The starting design was an antibody Fv modelled against an acyl carrier protein from Streptomyces, with loops from both chains resting on the target.

Target sequence: MSAQDLDPRTLDAMVKEILALRLRVAPDQLSDAFTLEDLGMDSLLLAESLTALETRFDVVIDPVRFAERLTPSLSLGALISELAAQIGAAR

Starting design: VH: EVQLVQSGAEVKKPGASVKVSCKASGYTFTVYAMHWVRQAPGQGLEWIGGILPLLGATVYRRKFQGRVTMTADTSTSTVYMELSSLRSEDTAVYYCAREYSGTEFDVWGQGTLVTVSS VL: DVQVTQSPSSLSASVGDRVTITCRSSQSLKRPLRKAGVSWYLHKPGKAPQLLIYEASSRASGVPDRFSGSGSGTDFTLTISSLQPEDFATYYCMQLRIFSATFGQGTKVEIK

The two are predicted to dock like this:
Amino acid sequence: MSAQDLDPRTLDAMVKEILALRLRVAPDQLSDAFTLEDLGMDSLLLAESLTALETRFDVVIDPVRFAERLTPSLSLGALISELAAQIGAAR
Amino acid sequence: EVQLVQSGAEVKKPGASVKVSCKASGYTFTVYAMHWVRQAPGQGLEWIGGILPLLGATVYRRKFQGRVTMTADTSTSTVYMELSSLRSEDTAVYYCAREYSGTEFDVWGQGTLVTVSS
Amino acid sequence: DVQVTQSPSSLSASVGDRVTITCRSSQSLKRPLRKAGVSWYLHKPGKAPQLLIYEASSRASGVPDRFSGSGSGTDFTLTISSLQPEDFATYYCMQLRIFSATFGQGTKVEIK
Repeated sequence: MSAQDLDPRTLDAMVKEILALRLRVAPDQLSDAFTLEDLGMDSLLLAESLTALETRFDVVIDPVRFAERLTPSLSLGALISELAAQIGAAR
Repeated sequence: EVQLVQSGAEVKKPGASVKVSCKASGYTFTVYAMHWVRQAPGQGLEWIGGILPLLGATVYRRKFQGRVTMTADTSTSTVYMELSSLRSEDTAVYYCAREYSGTEFDVWGQGTLVTVSS
Repeated sequence: DVQVTQSPSSLSASVGDRVTITCRSSQSLKRPLRKAGVSWYLHKPGKAPQLLIYEASSRASGVPDRFSGSGSGTDFTLTISSLQPEDFATYYCMQLRIFSATFGQGTKVEIK
């Protein structure tokens, strides 16, 4: 099943599960309102998460579009939506 | 073992630019951010900025915004820091350092002395 | 921007003394989901800085037991339980948040 065939909310949930795994928490512990600062997002966590997503969905995430959105105040919900949108569009 | 090896000392005149390299080995280069830190004579450590090679994403300390550029060459596992419009107060030892798990710089380069004099 | 301030700026002590250095952050460093806090570095002239403590209290590999860190939120402490001759150095705390780092101004420890 390709990422392009998934309901958008299912893809968002899958992205959230992968991020939760890298944060070492259960997905229900994550609030979409948490900022990257609240999450303690670091460069390694981000890089591992992107690699996991690219591998899981067999896609390439555009680093230029993505990098411009990365600020400490970016919400987890907005991050998930951006990643899911790129994954859905890529294939 | 993780190593960061920097380019050699530089002597520059005010107004020039300098480009310092940091070659990484012993780890997956693209997934760890690399930071640059300097120490001017008689001063403390000062963070300049960082780069995540996987994304080419950079953040610079506001003081250096507009004068510093950081780049990464994944084919050689090398990060570069270029500082332009040099002033005498830019005389310092410049270090590269690897960010590990989100709170610390665990491995440091040996340092590169940059001297700015007329 | 998050600032960190060390105290004292310098101190003199004898071998065997207990030394305490403090670091205060202008904002809480607590994280809801991750262990957090300053890291501590030892820096000697002519050498690269050396990581001692990360996440406020975790000792880096190879660092002697006499070094310990404590604190949370805004107030952090590095303690050297029994100062040794090789501990003459300048010590720095650092906060690191996503894409941004700040060092304290340093504490010079001089051996009497």

Heavy- and light-chain residues carry the prefixes H: and L:, target residues have none, and numbering is sequential along each chain. CDR-H1 and CDR-H2 lay against the helix bearing S43, L44 and A47, while CDR-H3 approached D42 in the preceding loop. CDR-L1 covered F34, D38 and G40 and reached D42, and CDR-L3 spanned L36, E37, L70 and P72. Nothing was measured experimentally; all structures and binding effects are computational predictions.

Once L:I98F was in the sequence, in the first round, predicted affinity was essentially unchanged. The isoleucine in CDR-L3 had touched L36, M41 and P72, and the larger ring exchanged M41 for L70 and T71. Other contacts shifted too, with H:V31 gaining a hydrogen bond to S43 and H:E99 losing one. Gains and losses may have cancelled, and the start remained the working design.

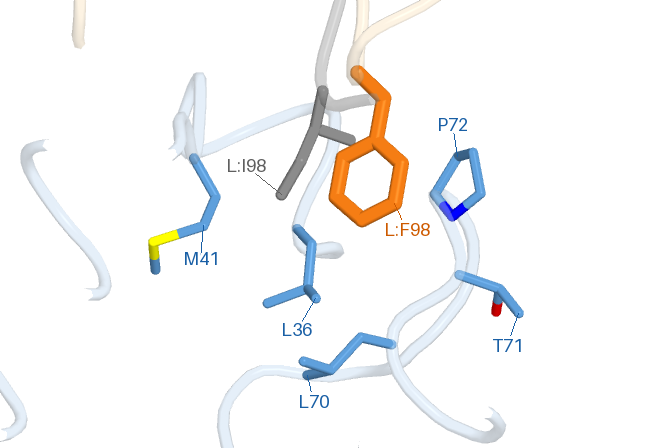
L:I98F is shown with the old side chain in gray, the new one in orange, and target residues L36, M41, L70, T71 and P72 in blue. In every panel, a dashed line is a polar contact in that particular model; the text counts only contacts that most of the models share.

With H:A33L, the binder was predicted to bind less readily. This CDR-H1 alanine had hydrogen-bonded to S43 through its backbone, and the leucine variant could not be placed reliably on the target. So close an approach may have left little room for a branched side chain. Alanine stayed.

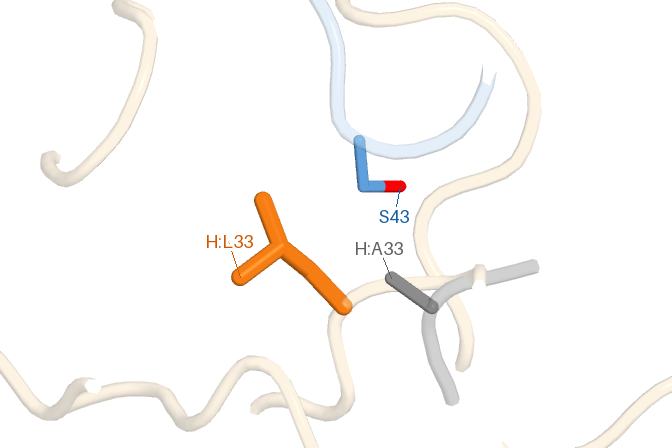
H:A33L is shown beside target residue S43.

Carrying L:I98Y, the binder formed a weaker computed interaction than the working design, and the mutation was dropped. No dependable binding geometry emerged. Since phenylalanine had been tolerated, the likely burden was tyrosine's hydroxyl, which is costly to bury among nonpolar residues such as L36, M41 and P72.

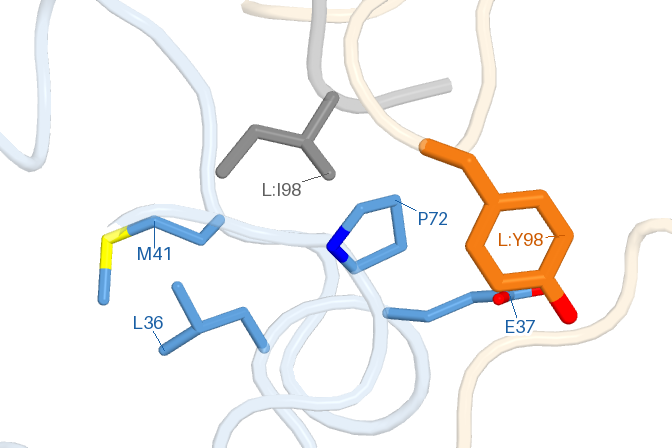
L:I98Y is laid onto the earlier design's pose, among L36, E37, M41 and P72.

H:V31F gave a far better binder in the prediction. Valine in CDR-H1 had rested against L44 and A47. Phenylalanine kept both and reached E48, while its backbone hydrogen-bonded to S43 and to the backbone of L44. Nearby, H:L54 and H:L55 settled onto L46, the latter also gaining L70 and leaving L50 and F66, and H:A33 lost its bond to S43. The ring appeared to seat the heavy chain better along the helix, and this variant became the working design.

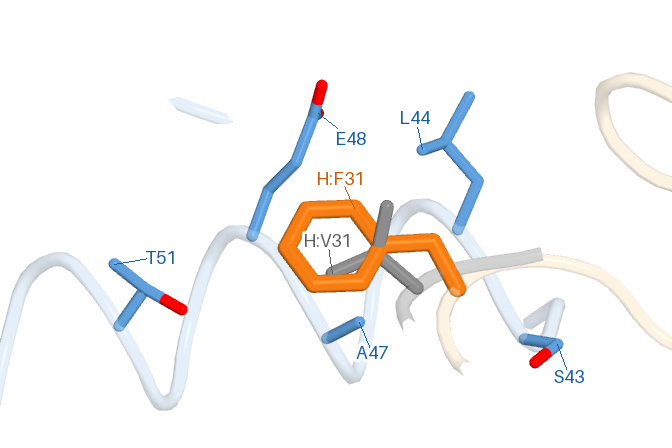
H:V31F is shown against S43, L44, A47, E48 and T51.

The binder was next modified through H:F31N, and its predicted affinity fell. The small, polar asparagine retained only the contact with A47. Both backbone hydrogen bonds disappeared and the CDR-H2 leucines left L46, losses that the restored bond from H:A33 to S43 apparently could not offset. Phenylalanine was kept.

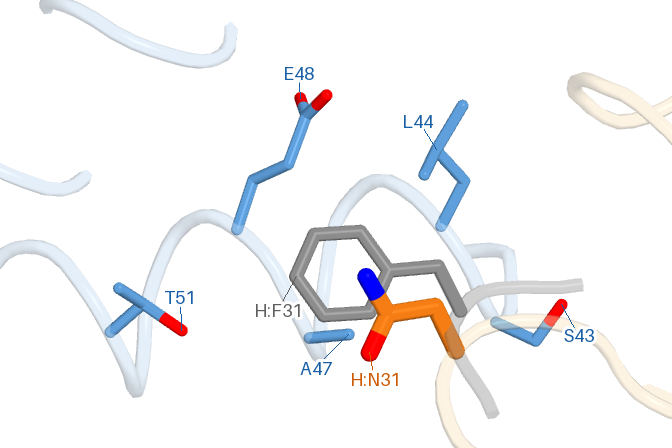
H:F31N is shown with S43, L44, A47, E48 and T51.

For L:I98F, now tried alongside H:F31, the computed affinity improved on the working design. The ring preserved isoleucine's contacts with L36 and P72 and extended along the target loop to L70 and T71. It had touched the same residues in the first round without benefit, so its value may have depended on how the heavy chain sat. The mutation was carried forward.

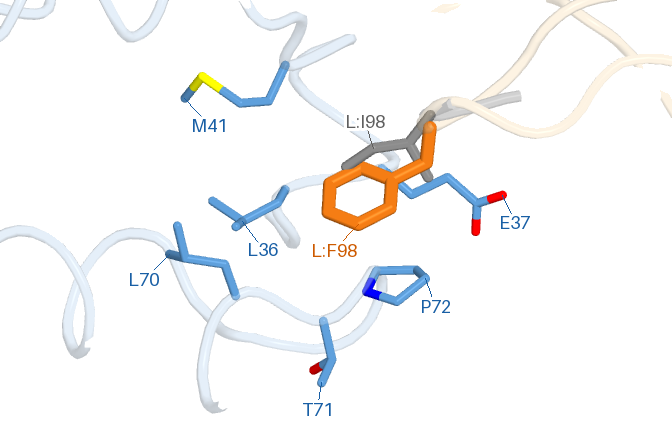
L:I98F is shown among L36, E37, M41, L70, T71 and P72.

Once H:G102Y was in CDR-H3, expected affinity stayed about the same. Glycine had only grazed D42, whereas tyrosine lay against G40 and D42 and made a backbone hydrogen bond to the latter. The cost of shielding a carboxylate from water, or of losing glycine's flexibility, may have balanced the added contact. The working design kept glycine.

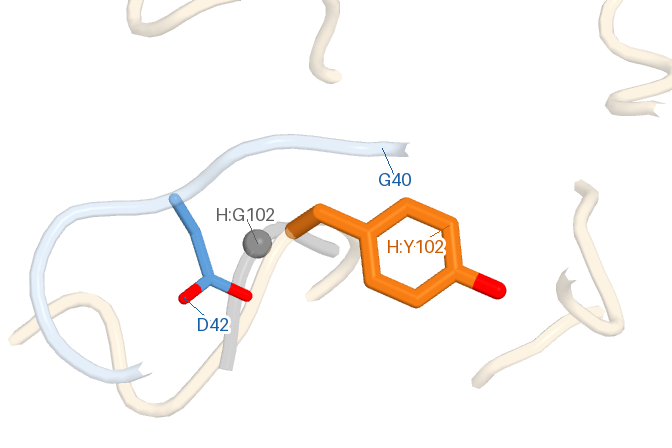
H:G102Y is shown beside G40 and D42.

With L:R31Y/L:F98I, the binder was predicted to bind far less readily, and neither mutation was kept. The CDR-L1 arginine had leaned on G40 and the phenylalanine had spanned L36 and the L70–P72 loop, but the double variant found no trustworthy placement. Earlier designs had docked with L:I98, which cast suspicion on the loss of arginine near the acidic E37 and D38, although that change was not tested alone.

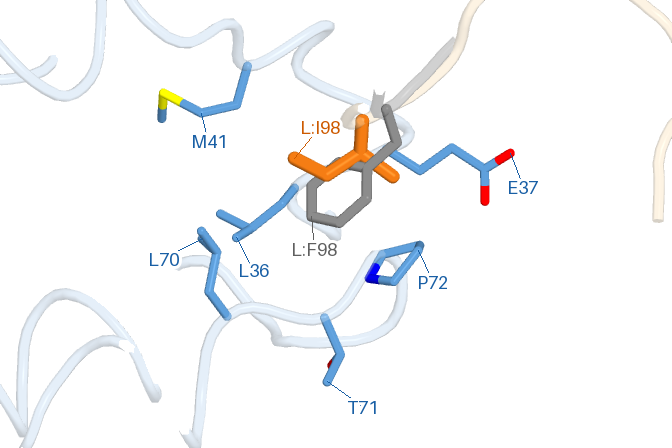
L:F98I is shown among L36, E37, M41, L70, T71 and P72.

Carrying L:F98M, the binder formed a modelled interaction that roughly matched that of the working design. Methionine held L36 and P72 and traded L70 and T71 for E37 and M41. A long, flexible nonpolar chain thus seemed able to use this patch about as well as a ring. L:F98 remained in place.

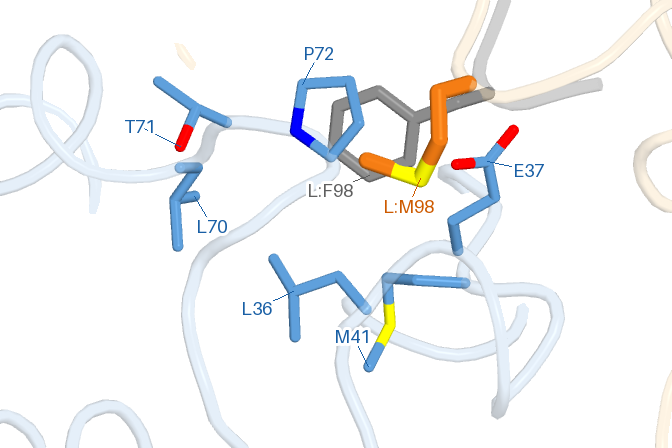
L:F98M is shown with L36, E37, M41, L70, T71 and P72.

H:F31I/H:Y32H yielded a far worse predicted binder and was set aside. Isoleucine still touched L44 and A47 and bonded to S43, but lost the backbone bond to L44. Histidine met L44 as tyrosine had. In CDR-H2, H:L54 left L46 and H:L55 left L70, although contacts with D42 and S43 formed elsewhere. The smaller side chains may have covered the helix less well, but their effects could not be separated.

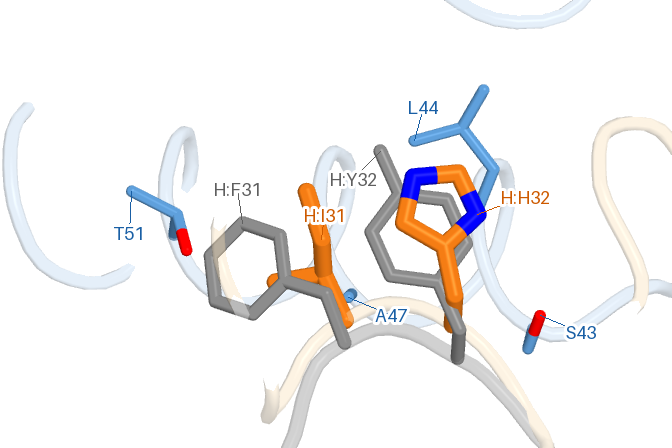
H:F31I/H:Y32H is shown against S43, L44, A47 and T51.

When the binder was modified through H:F31L alone, its computed affinity fell steeply. Leucine touched only A47 and made neither backbone hydrogen bond. H:L54 withdrew from L46 and P63, H:L55 moved from L70 to L50, and H:E99 came near the like-charged D42. Nonpolar character alone was evidently not enough to hold the heavy chain in position, and H:F31 was retained.

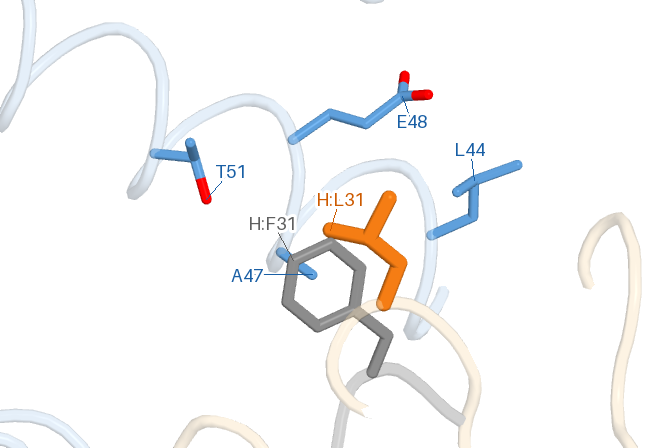
H:F31L is shown with L44, A47, E48 and T51.

For L:R34E, the prediction was a large decline in affinity from the working design. This CDR-L1 arginine had lain against L23, hydrogen-bonded to the G40 backbone and formed a salt bridge with D42. The glutamate variant gave no credible complex, plausibly because it removed the hydrogen-bond donor and turned attraction to D42 into repulsion. Arginine stayed.

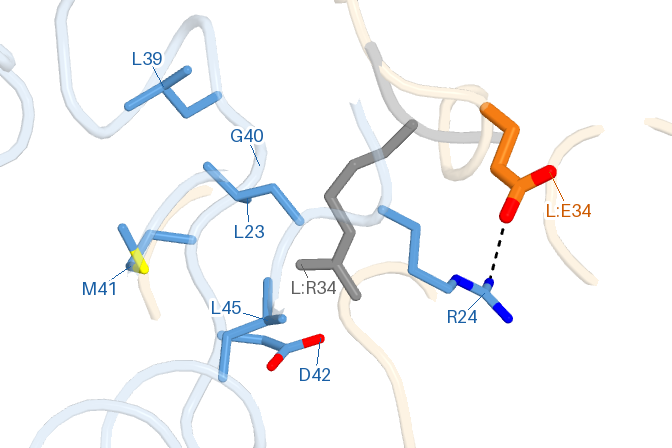
L:R34E is shown near L23, R24, L39, G40, M41, D42 and L45.

Once H:F31I/H:L54Y was in the sequence, predicted affinity was much lower. Isoleucine this time preserved the backbone bonds and the contacts with L44 and A47. Tyrosine in CDR-H2 kept A47 and P63 but exchanged L46 for L50. These modest shifts did not explain so large a loss, and neither mutation could be singled out. Both were discarded.

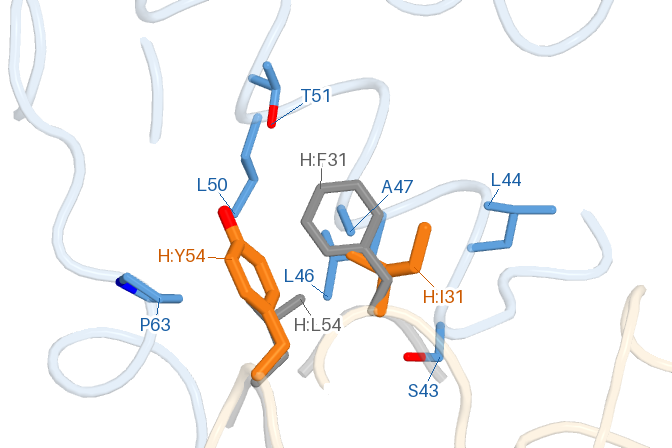
H:F31I/H:L54Y is shown against S43, L44, L46, A47, L50, T51 and P63.

With H:F31N/L:L33I, the binder was expected to bind more readily, and the pair entered the working design. Asparagine gave up the ring's packing against L44 but kept A47 and, unlike in the fifth round, both backbone hydrogen bonds. In CDR-L1, isoleucine stayed on F34 and shifted from V25 to L30. Asparagine had earlier been unfavorable, so its surroundings probably mattered. However, L:F98 had also arrived since then, and the gain could not be assigned to L:L33I alone.

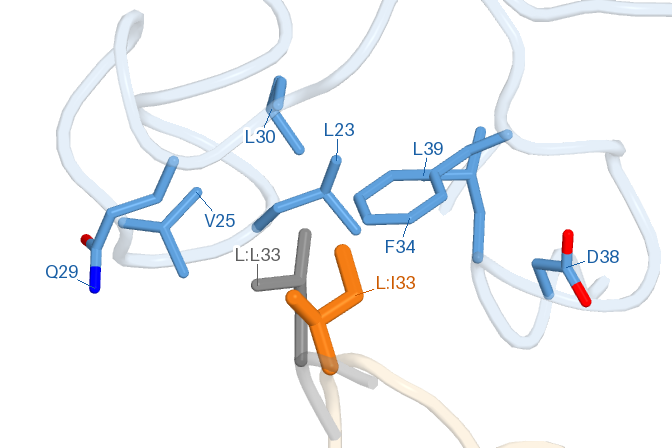
L:L33I is shown among L23, V25, Q29, L30, F34, D38 and L39.

Carrying H:E99N/L:R34Y, the binder formed a far weaker predicted interaction than the working design, and the pair was rejected. The CDR-H3 glutamate had only brushed D42, and asparagine found no lasting partner. Tyrosine rested on L39 and G40 without arginine's salt bridge to D42 or hydrogen bond to G40, and L:R31 also lost G40. Removal of the arginine was the likelier cause, in line with L:R34E, though H:E99N may have contributed.

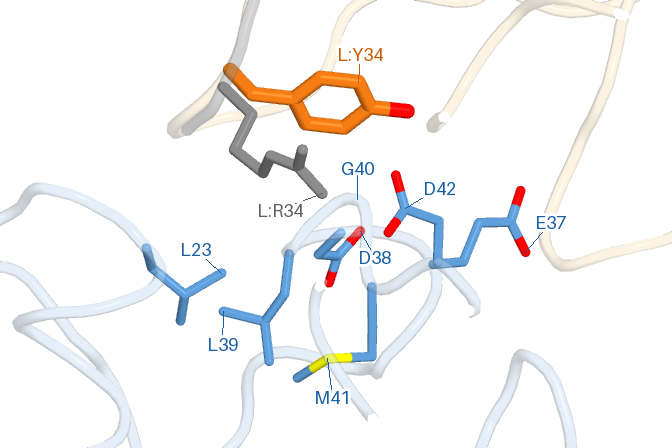
L:R34Y is shown near L23 and the stretch from E37 to D42.

The best design overall carried H:V31N/L:L33I/L:I98F relative to the start. It was predicted to bind far better, and its interface was modelled with confidence.

Final design: VH: EVQLVQSGAEVKKPGASVKVSCKASGYTFTNYAMHWVRQAPGQGLEWIGGILPLLGATVYRRKFQGRVTMTADTSTSTVYMELSSLRSEDTAVYYCAREYSGTEFDVWGQGTLVTVSS VL: DVQVTQSPSSLSASVGDRVTITCRSSQSLKRPIRKAGVSWYLHKPGKAPQLLIYEASSRASGVPDRFSGSGSGTDFTLTISSLQPEDFATYYCMQLRFFSATFGQGTKVEIK

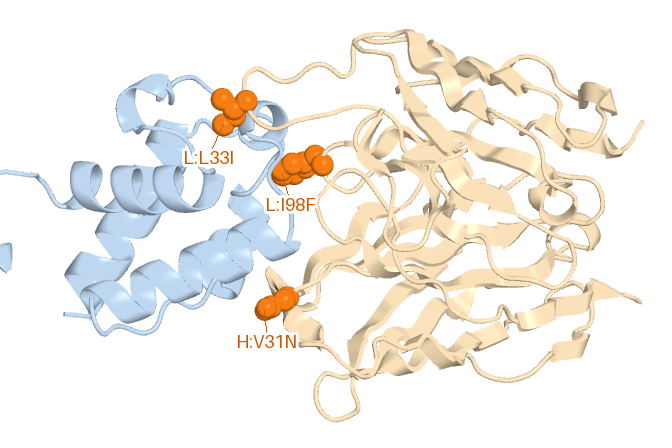
The whole final complex is shown with the target in pale blue, the binder in pale orange and the side chains that differ from the start as orange spheres.

The predictions favored a binder that met the target's acidic stretch with positive charge and its flanks with well-fitted nonpolar side chains. Arginine at L:34, paired with D42 and the G40 backbone, was the clearest polar requirement. L:R31 on D38 and G40 and L:R97 on E37 accompanied it, though neither was varied alone. Phenylalanine or methionine suited L:98 between L36 and P72, and an aliphatic residue at L:33 covered F34. On the heavy chain, the leading designs bonded the backbone of H:31 to S43 and L44, using phenylalanine or, alongside L:I33 and L:F98, asparagine. They also kept H:Y32 on L44, a small residue at H:33, and leucines at H:54 and H:55 over L46 and P63.

The predictions disfavored an acid at L:34, tyrosine at L:98, and leucine at H:31 or H:33. Pairs that removed a CDR-L1 arginine or placed isoleucine at H:31 also fared poorly, and extra bulk at H:102 brought no computed benefit.